The target is a bacterial protein containing an OmpR/PhoB-type domain, a fold known for binding DNA. The sequence shown may cover only that domain. The site consists of a loop bearing aromatic and acidic side chains, flanked by helices that present polar and basic ones.

Target sequence: MSQLVTRQGKKITLKPREYELLEYLMRHAGQVVTRTMLLEDVWDFHFDPQTSVVESHISRLRSKIDRGFPVELLATIRGAGYRLGGD

Starting design, a helical minibinder of 72 residues: QSVESRIRQIINTMYNVSENSSIETAIKEYNILSSKLAELAKKYPKHRKLAESAIHFLGKLLQDALDDANDD

The two are predicted to dock like this:
């Protein structure tokens, strides 16, 4: 069941897991969120599966919320995790 | 081969199927792989909670694949 969000008046349709991921990142806006934090809090999984499930969902989310906009909100912080917003 | 490593192999198989295969195949593999995890939970009490947690995680991977198929 897809969810609707808006950015600067434009409608963006997110799949359920992408919406949960965005909601979690927004609760931690400006903070670096680790891959482990996302696995635990979005996938409710407390063991490292050693798959690309987080990375692939981040990539899909970034393509949906940042495509066509001059400011990229979702950053990868190499070696640490991900950040929505901030400097 | 450790039980944790076997659980990771099962998860990796389900992840690859959920990303790269038809919904029919993903459902079939989910049933097979969750049954293997249930057997590991029974055979290895030390890893029971991990194996049961992995079954739940496989369910989330399947649901993501179902949501992808229904989005168009």
């Amino acid at each position: 069941m897809s969810q609707l969000v808006t950015r600067q008046g434009k409608k963006i349709t997110l799949k359920p897991r992408e919406y949960e991921l965005l909601e979690y990142l927004m609760r931690h806006a400006g903070q670096v969120v680790t891959r482990t934090m996302l696995l635990e809090d979005v996938w409710d999984f407390h063991f490292d599966p050693q798959t690309s499930v987080v990375e692939s969902h981040i990539s899909r989310l970034r393509s949906k919320i940042d495509r066509g906009f001059p400011v990229e909100l979702l950053a990868t912080i190499r070696g640490a995790g991900y950040r929505l917003g901030g400097d | 081969q450790s039980v944790e490593s076997r659980i990771r192999q099962i998860i990796n198989t389900m992840y690859n199927v959920s990303e790269n295969s038809s919904i029919e195949t993903a459902i079939k593999e989910y049933n097979i792989l969750s049954s293997k995890l249930a057997e590991l939970a029974k055979k290895y009490p030390k890893h029971r909670k991990l194996a049961e947690s992995a079954i739940h995680f496989l369910g989330k991977l399947l649901q993501d694949a179902l949501d992808d198929a229904n989005d168009d």

All structures and binding effects described here come from computational prediction, and none has been measured experimentally.

The binder meets the site with its first and third helices. Its Glu4, Arg8, Ile11, Leu50, Ala54 and Phe57 surround the target loop from Phe45 to Gln50, while its Tyr15 lies against target Thr51 to Val53 and its Glu19 pairs with target Arg60. Binder residues from Lys60 onward mostly face target Lys15, Pro16 and Arg17. Each mutant is built on and compared with the reference, the best design so far, which is initially the starting design.

A54W+D64G is predicted to bind far worse. In the reference's third helix, Ala54 rests on target Phe45, and Asp64 forms a salt bridge with target Arg17 and a hydrogen bond with His57. Neither replacement holds a steady contact, and the binder sits differently. Crowding by tryptophan and the loss of the carboxylate are both plausible causes.

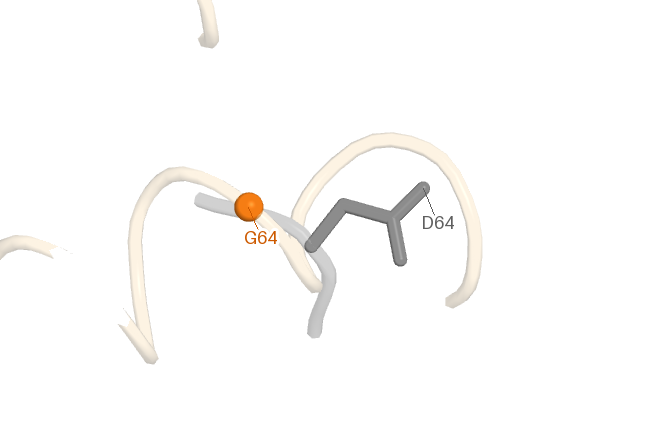
D64G, with the old binder laid onto the new pose, in the close-up colours of gray for old, orange for new and blue for target residues, none of which is near enough to appear here. In every panel, a dashed line is a polar contact in that particular model; only those that persist from model to model count as bonds in the text.

D68N leaves predicted binding about the same and is not kept. Binder Asp68, late in the third helix, forms a salt bridge with target Lys15, whereas the neutral asparagine only grazes Lys15 and Arg60. Binder Asp64 gains a hydrogen bond to target Trp43, so the lost bridge may be either dispensable or compensated.

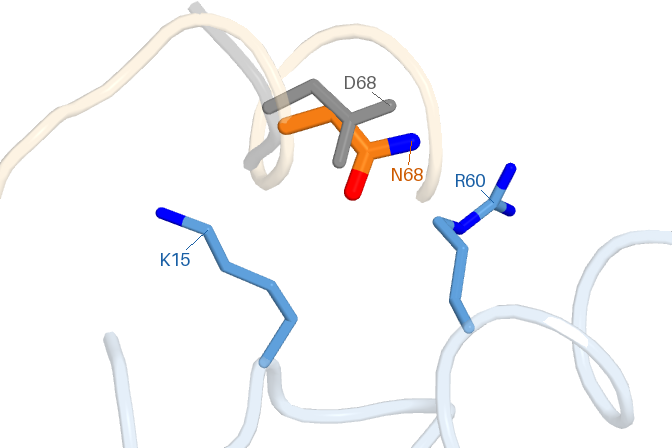
D68N beside target Lys15 and Arg60.

R8I+F57L is a poorer predicted binder. In the first helix, Arg8 lies against target Phe47 and Gln50 and hydrogen-bonds to the backbone of Asp48. Isoleucine touches Pro49 and Gln50 but cannot make that bond. Leucine at binder position 57 keeps target Trp43 and Phe45 but misses Pro49. Neighbouring contacts also rearrange, and either change could be responsible.

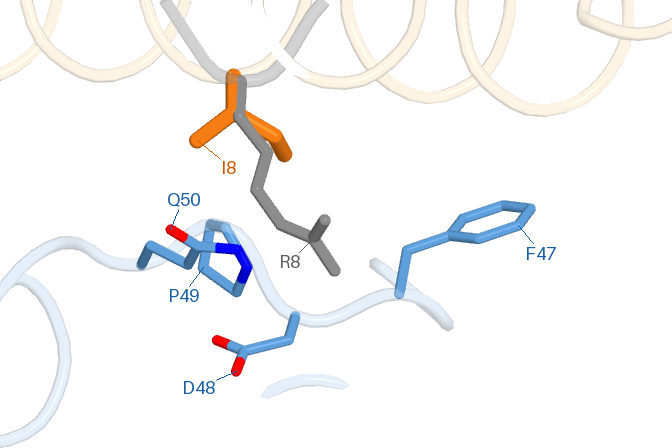
R8I with target Phe47, Asp48, Pro49 and Gln50.

N12A is predicted to bind better and becomes the reference. Both asparagine and alanine at this first-helix position only brush target Thr51, so the contacts do not explain the gain. Alanine's greater tendency to form a helix may contribute.

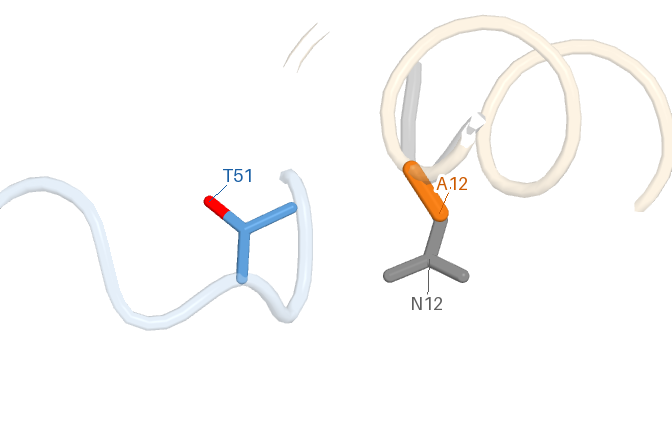
N12A near target Thr51.

A54S+H56R is a better predicted binder, and both third-helix changes are carried forward with N12A. Serine rests on target Phe45 as alanine does, while arginine gives up histidine's faint contact with target Asp44. No new interaction accounts for the improvement, and neither change can be credited separately.

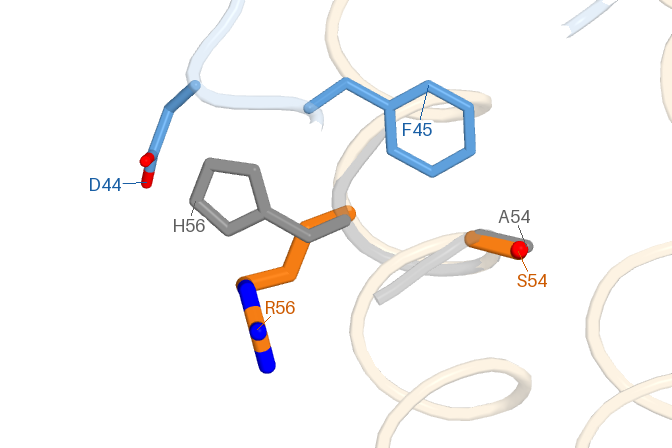
A54S+H56R with target Asp44 and Phe45.

With S53F, the design is predicted to bind far worse. This third-helix residue makes only glancing contact with target Phe45, whether it is serine or phenylalanine. The added ring thus gains no aromatic packing, although the contacts leave the size of the loss unexplained.

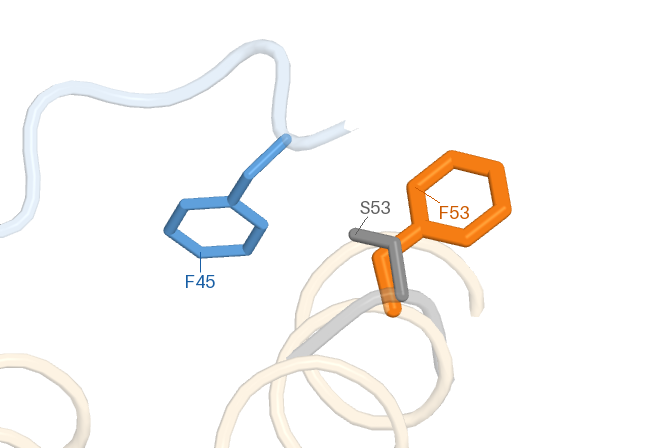
S53F near target Phe45.

E4K is a much poorer predicted binder. Glu4, near the start of the first helix, lies against target Phe47, but lysine finds no lasting partner and the binder adopts another pose. The charge reversal may be at fault, since positive charge is generally unfavorable near a helix's amino terminus and here also lies one turn from binder Arg8.

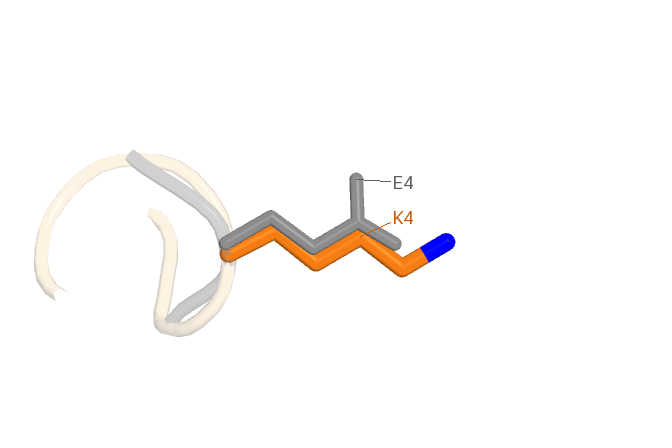
E4K, with the old binder laid onto the new pose and no target residue close enough to draw.

K60D+D67I is predicted to bind much worse. Binder Lys60 packs against target Trp43 and Arg17 despite sharing the arginine's charge. Aspartate makes a salt bridge with Arg17 but gives up that packing, while isoleucine at binder position 67 keeps the contact with target Pro16. Binder Leu61 also loses target Val53, and binder Asp64 loses its packing against Arg17 and its bond to His57. The new charge pair apparently cannot offset the combined cost of these changes.

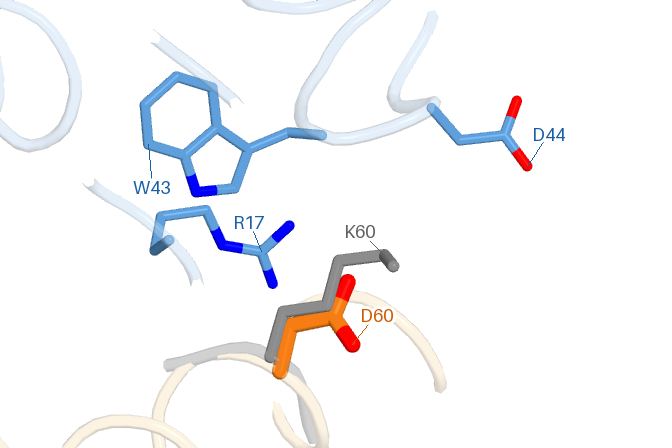
K60D among target Arg17, Trp43 and Asp44.

Y15F+A69E makes a far poorer predicted binder. Binder Tyr15 hydrogen-bonds to target Ser56 and the backbone of Ser52. Phenylalanine lacks the hydroxyl and, in the altered pose, has no stable target contact. Binder position 69, previously out of contact, now engages target Arg17, Trp43 and His57 through glutamate. Either the lost bonds or this competing attraction could drive the shift.

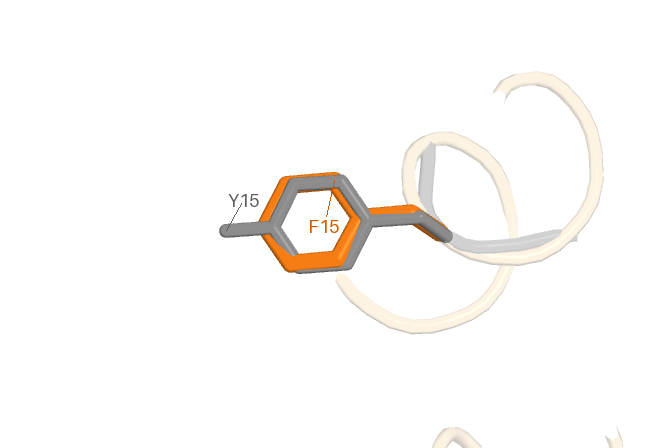
Y15F, with the old binder superposed on the new pose and no target residue within drawing range.

F57W is predicted to bind far worse. Tryptophan retains the contacts of binder Phe57 with target Trp43, Phe45 and Pro49 and adds Leu39 and Val53. However, binder Glu4 and Arg8 lose their packing against target Phe47, and Arg8 also loses Gln50. The larger ring seems to fit locally at the expense of the first helix.

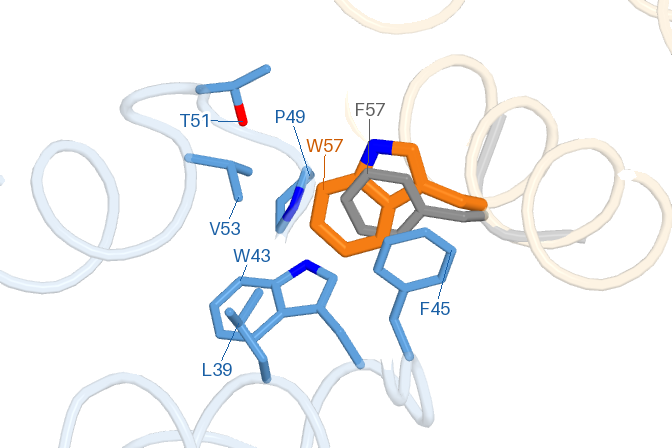
F57W with target Leu39, Trp43, Phe45, Pro49, Thr51 and Val53.

For I7E+F57L, predicted binding is far worse. Binder Ile7 only skims target Phe47, whereas Phe57 sits among target Trp43, Phe45 and Pro49. The binder is repositioned, and neither new residue stays in contact. A charge in place of a hydrophobic side chain, the loss of the ring, or both may be the cause.

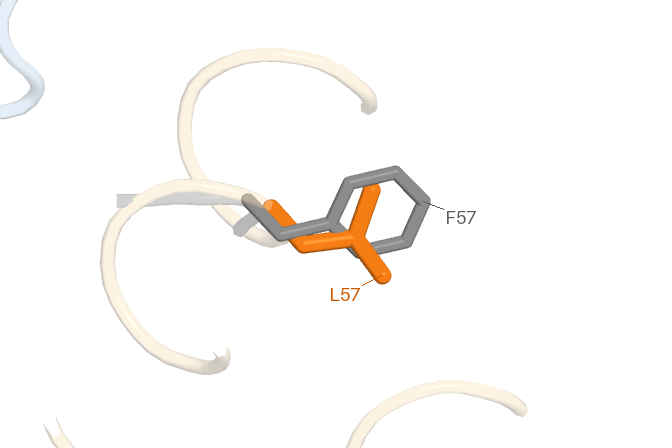
F57L, with the old binder overlaid on the new pose and no target residue near enough to show.

I11V is a far poorer predicted binder. Ile11 extends from the first helix to target Phe45 and Pro49, but valine scarcely reaches Pro49, and binder Leu61 loses target Val53. So large an effect from removing one carbon suggests that this hydrophobic patch needs a close fit.

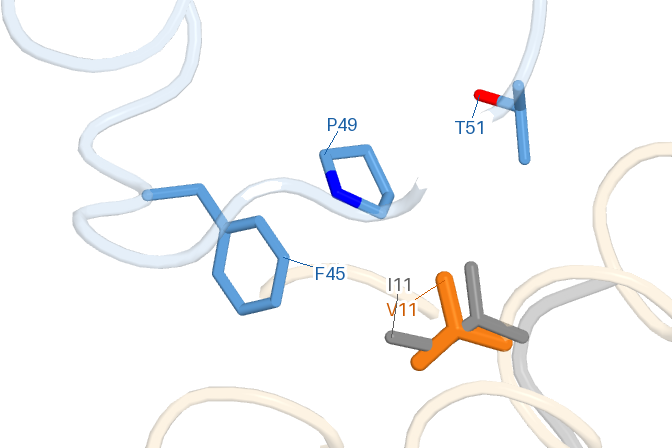
I11V with target Phe45, Pro49 and Thr51.

R8M is predicted to bind worse. Methionine touches target Pro49 in place of Phe47 and Gln50 and cannot donate a hydrogen bond to the Asp48 backbone. Binder Glu4, Ser54 and Leu61 also lose their packing, suggesting that arginine helps seat the wider interface in a way a long nonpolar chain does not.

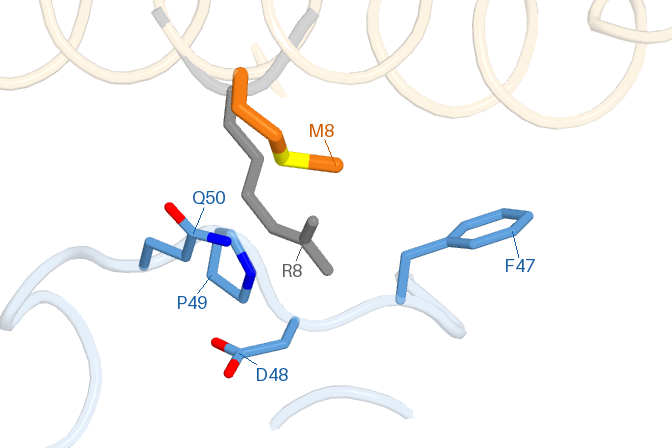
R8M beside the target loop from Phe47 to Gln50.

Y15W is a better predicted binder and joins N12A+A54S+H56R in the reference. Like tyrosine, tryptophan lies against target Thr51, Ser52 and Val53 and hydrogen-bonds to Ser52, but it packs against Ser56 instead of bonding to it. The indole probably suits this junction of loop and helix because it offers a broader face while retaining a hydrogen-bond donor.

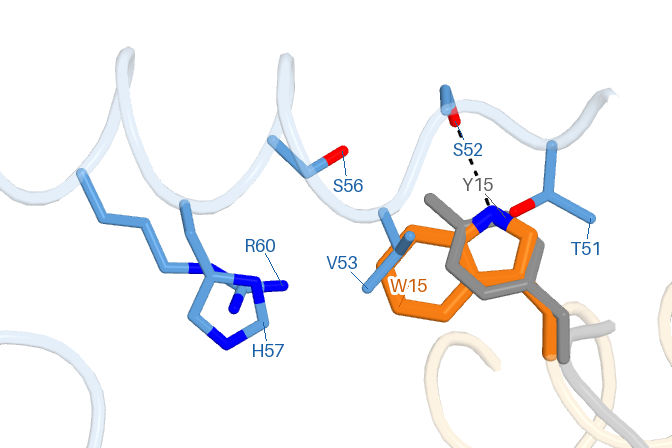
Y15W with target Thr51, Ser52, Val53, Ser56, His57 and Arg60.

With R8G, the binder is predicted to bind far worse. Glycine keeps none of arginine's contacts with target Phe47, Asp48 and Gln50. Binder Ser53 moves against target Phe45 and Phe47, while binder Glu4 and Ser54 lose their packing there. Besides removing the side chain, glycine may loosen the first helix.

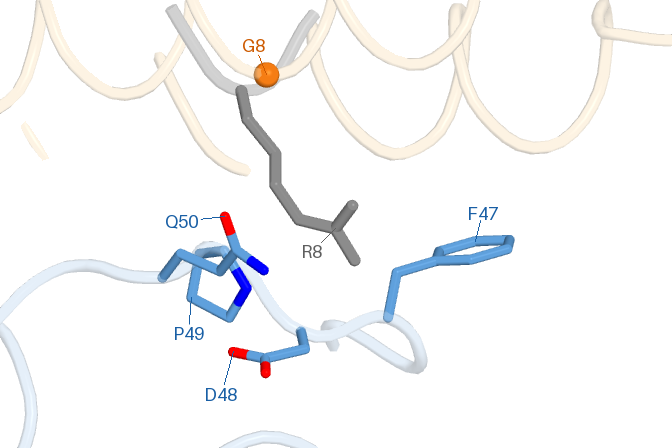
R8G with target Phe47, Asp48, Pro49 and Gln50.

E4M+D64E is predicted to bind about as well as the reference and is not retained. Methionine preserves the packing against target Phe47. Glutamate keeps the salt bridge to target Arg17 and the bond to His57 and adds a bond to Trp43. Binder Trp15 and Asp68 gain packing against target His57 and Lys15, respectively, without evident benefit. The pair is probably tolerated because each replacement fills its predecessor's role.

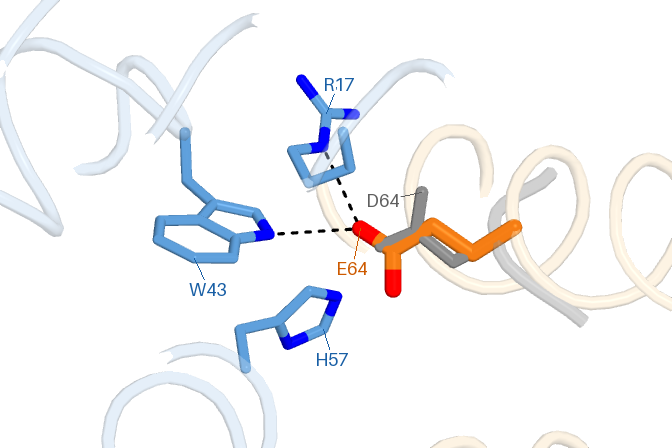
D64E among target Arg17, Trp43 and His57.

R8T+S54W is a much poorer predicted binder. Threonine touches only target Pro49, leaving the bond to Asp48 unmade. Tryptophan covers target Phe45 and Pro49, while binder Ile11 loses those same partners and binder Glu19 loses its salt bridge with target Arg60. The indole may displace Ile11, but its effect cannot be separated from the loss of arginine.

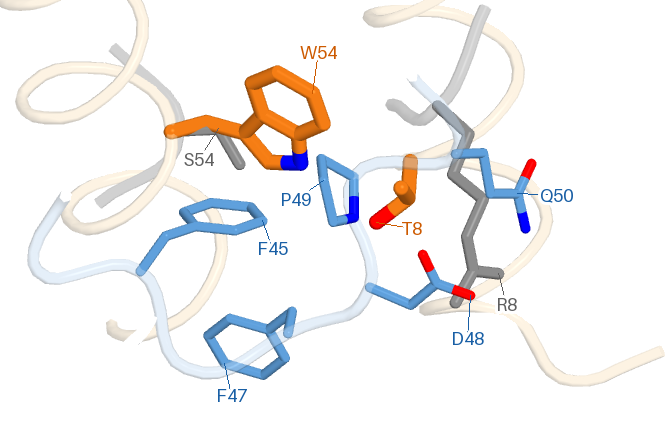
R8T+S54W with target Phe45 and Phe47 to Gln50.

The best design of the series is N12A+Y15W+A54S+H56R. It is predicted to bind far better than the starting design, and its interface is modelled with confidence.

Final sequence: QSVESRIRQIIATMWNVSENSSIETAIKEYNILSSKLAELAKKYPKHRKLAESSIRFLGKLLQDALDDANDD

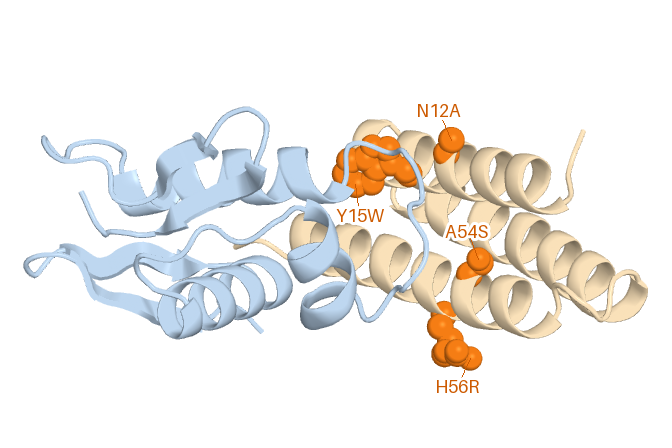
The whole final complex, with the target in pale blue, the binder in pale orange and the side chains that differ from the start as orange spheres.

Against this target, the predictions favor a binder that fits closely around the loop carrying Phe45, Phe47 and Pro49. On the binder, this means arginine at position 8 to bond with the loop backbone, isoleucine at 11 and phenylalanine at 57 for hydrophobic packing, and at 15 a broad aromatic side chain able to donate a hydrogen bond, with tryptophan preferred to tyrosine. Alanine is favored over asparagine at 12. Evidence from paired changes, which is less certain, points to a small residue at 54, an acid at 64 facing target Arg17 and His57, and glutamate or methionine at 4. Binder Glu19 and Asp71 pair with target Arg60 and Lys15 in the final model, although neither position is varied.

The predictions disfavor lysine at binder position 4, replacing Arg8, shortening Ile11, and adding bulk at 53, 57 and possibly 54. They also give little reason to pursue an extra contact or salt bridge when it costs the surrounding residues their fit.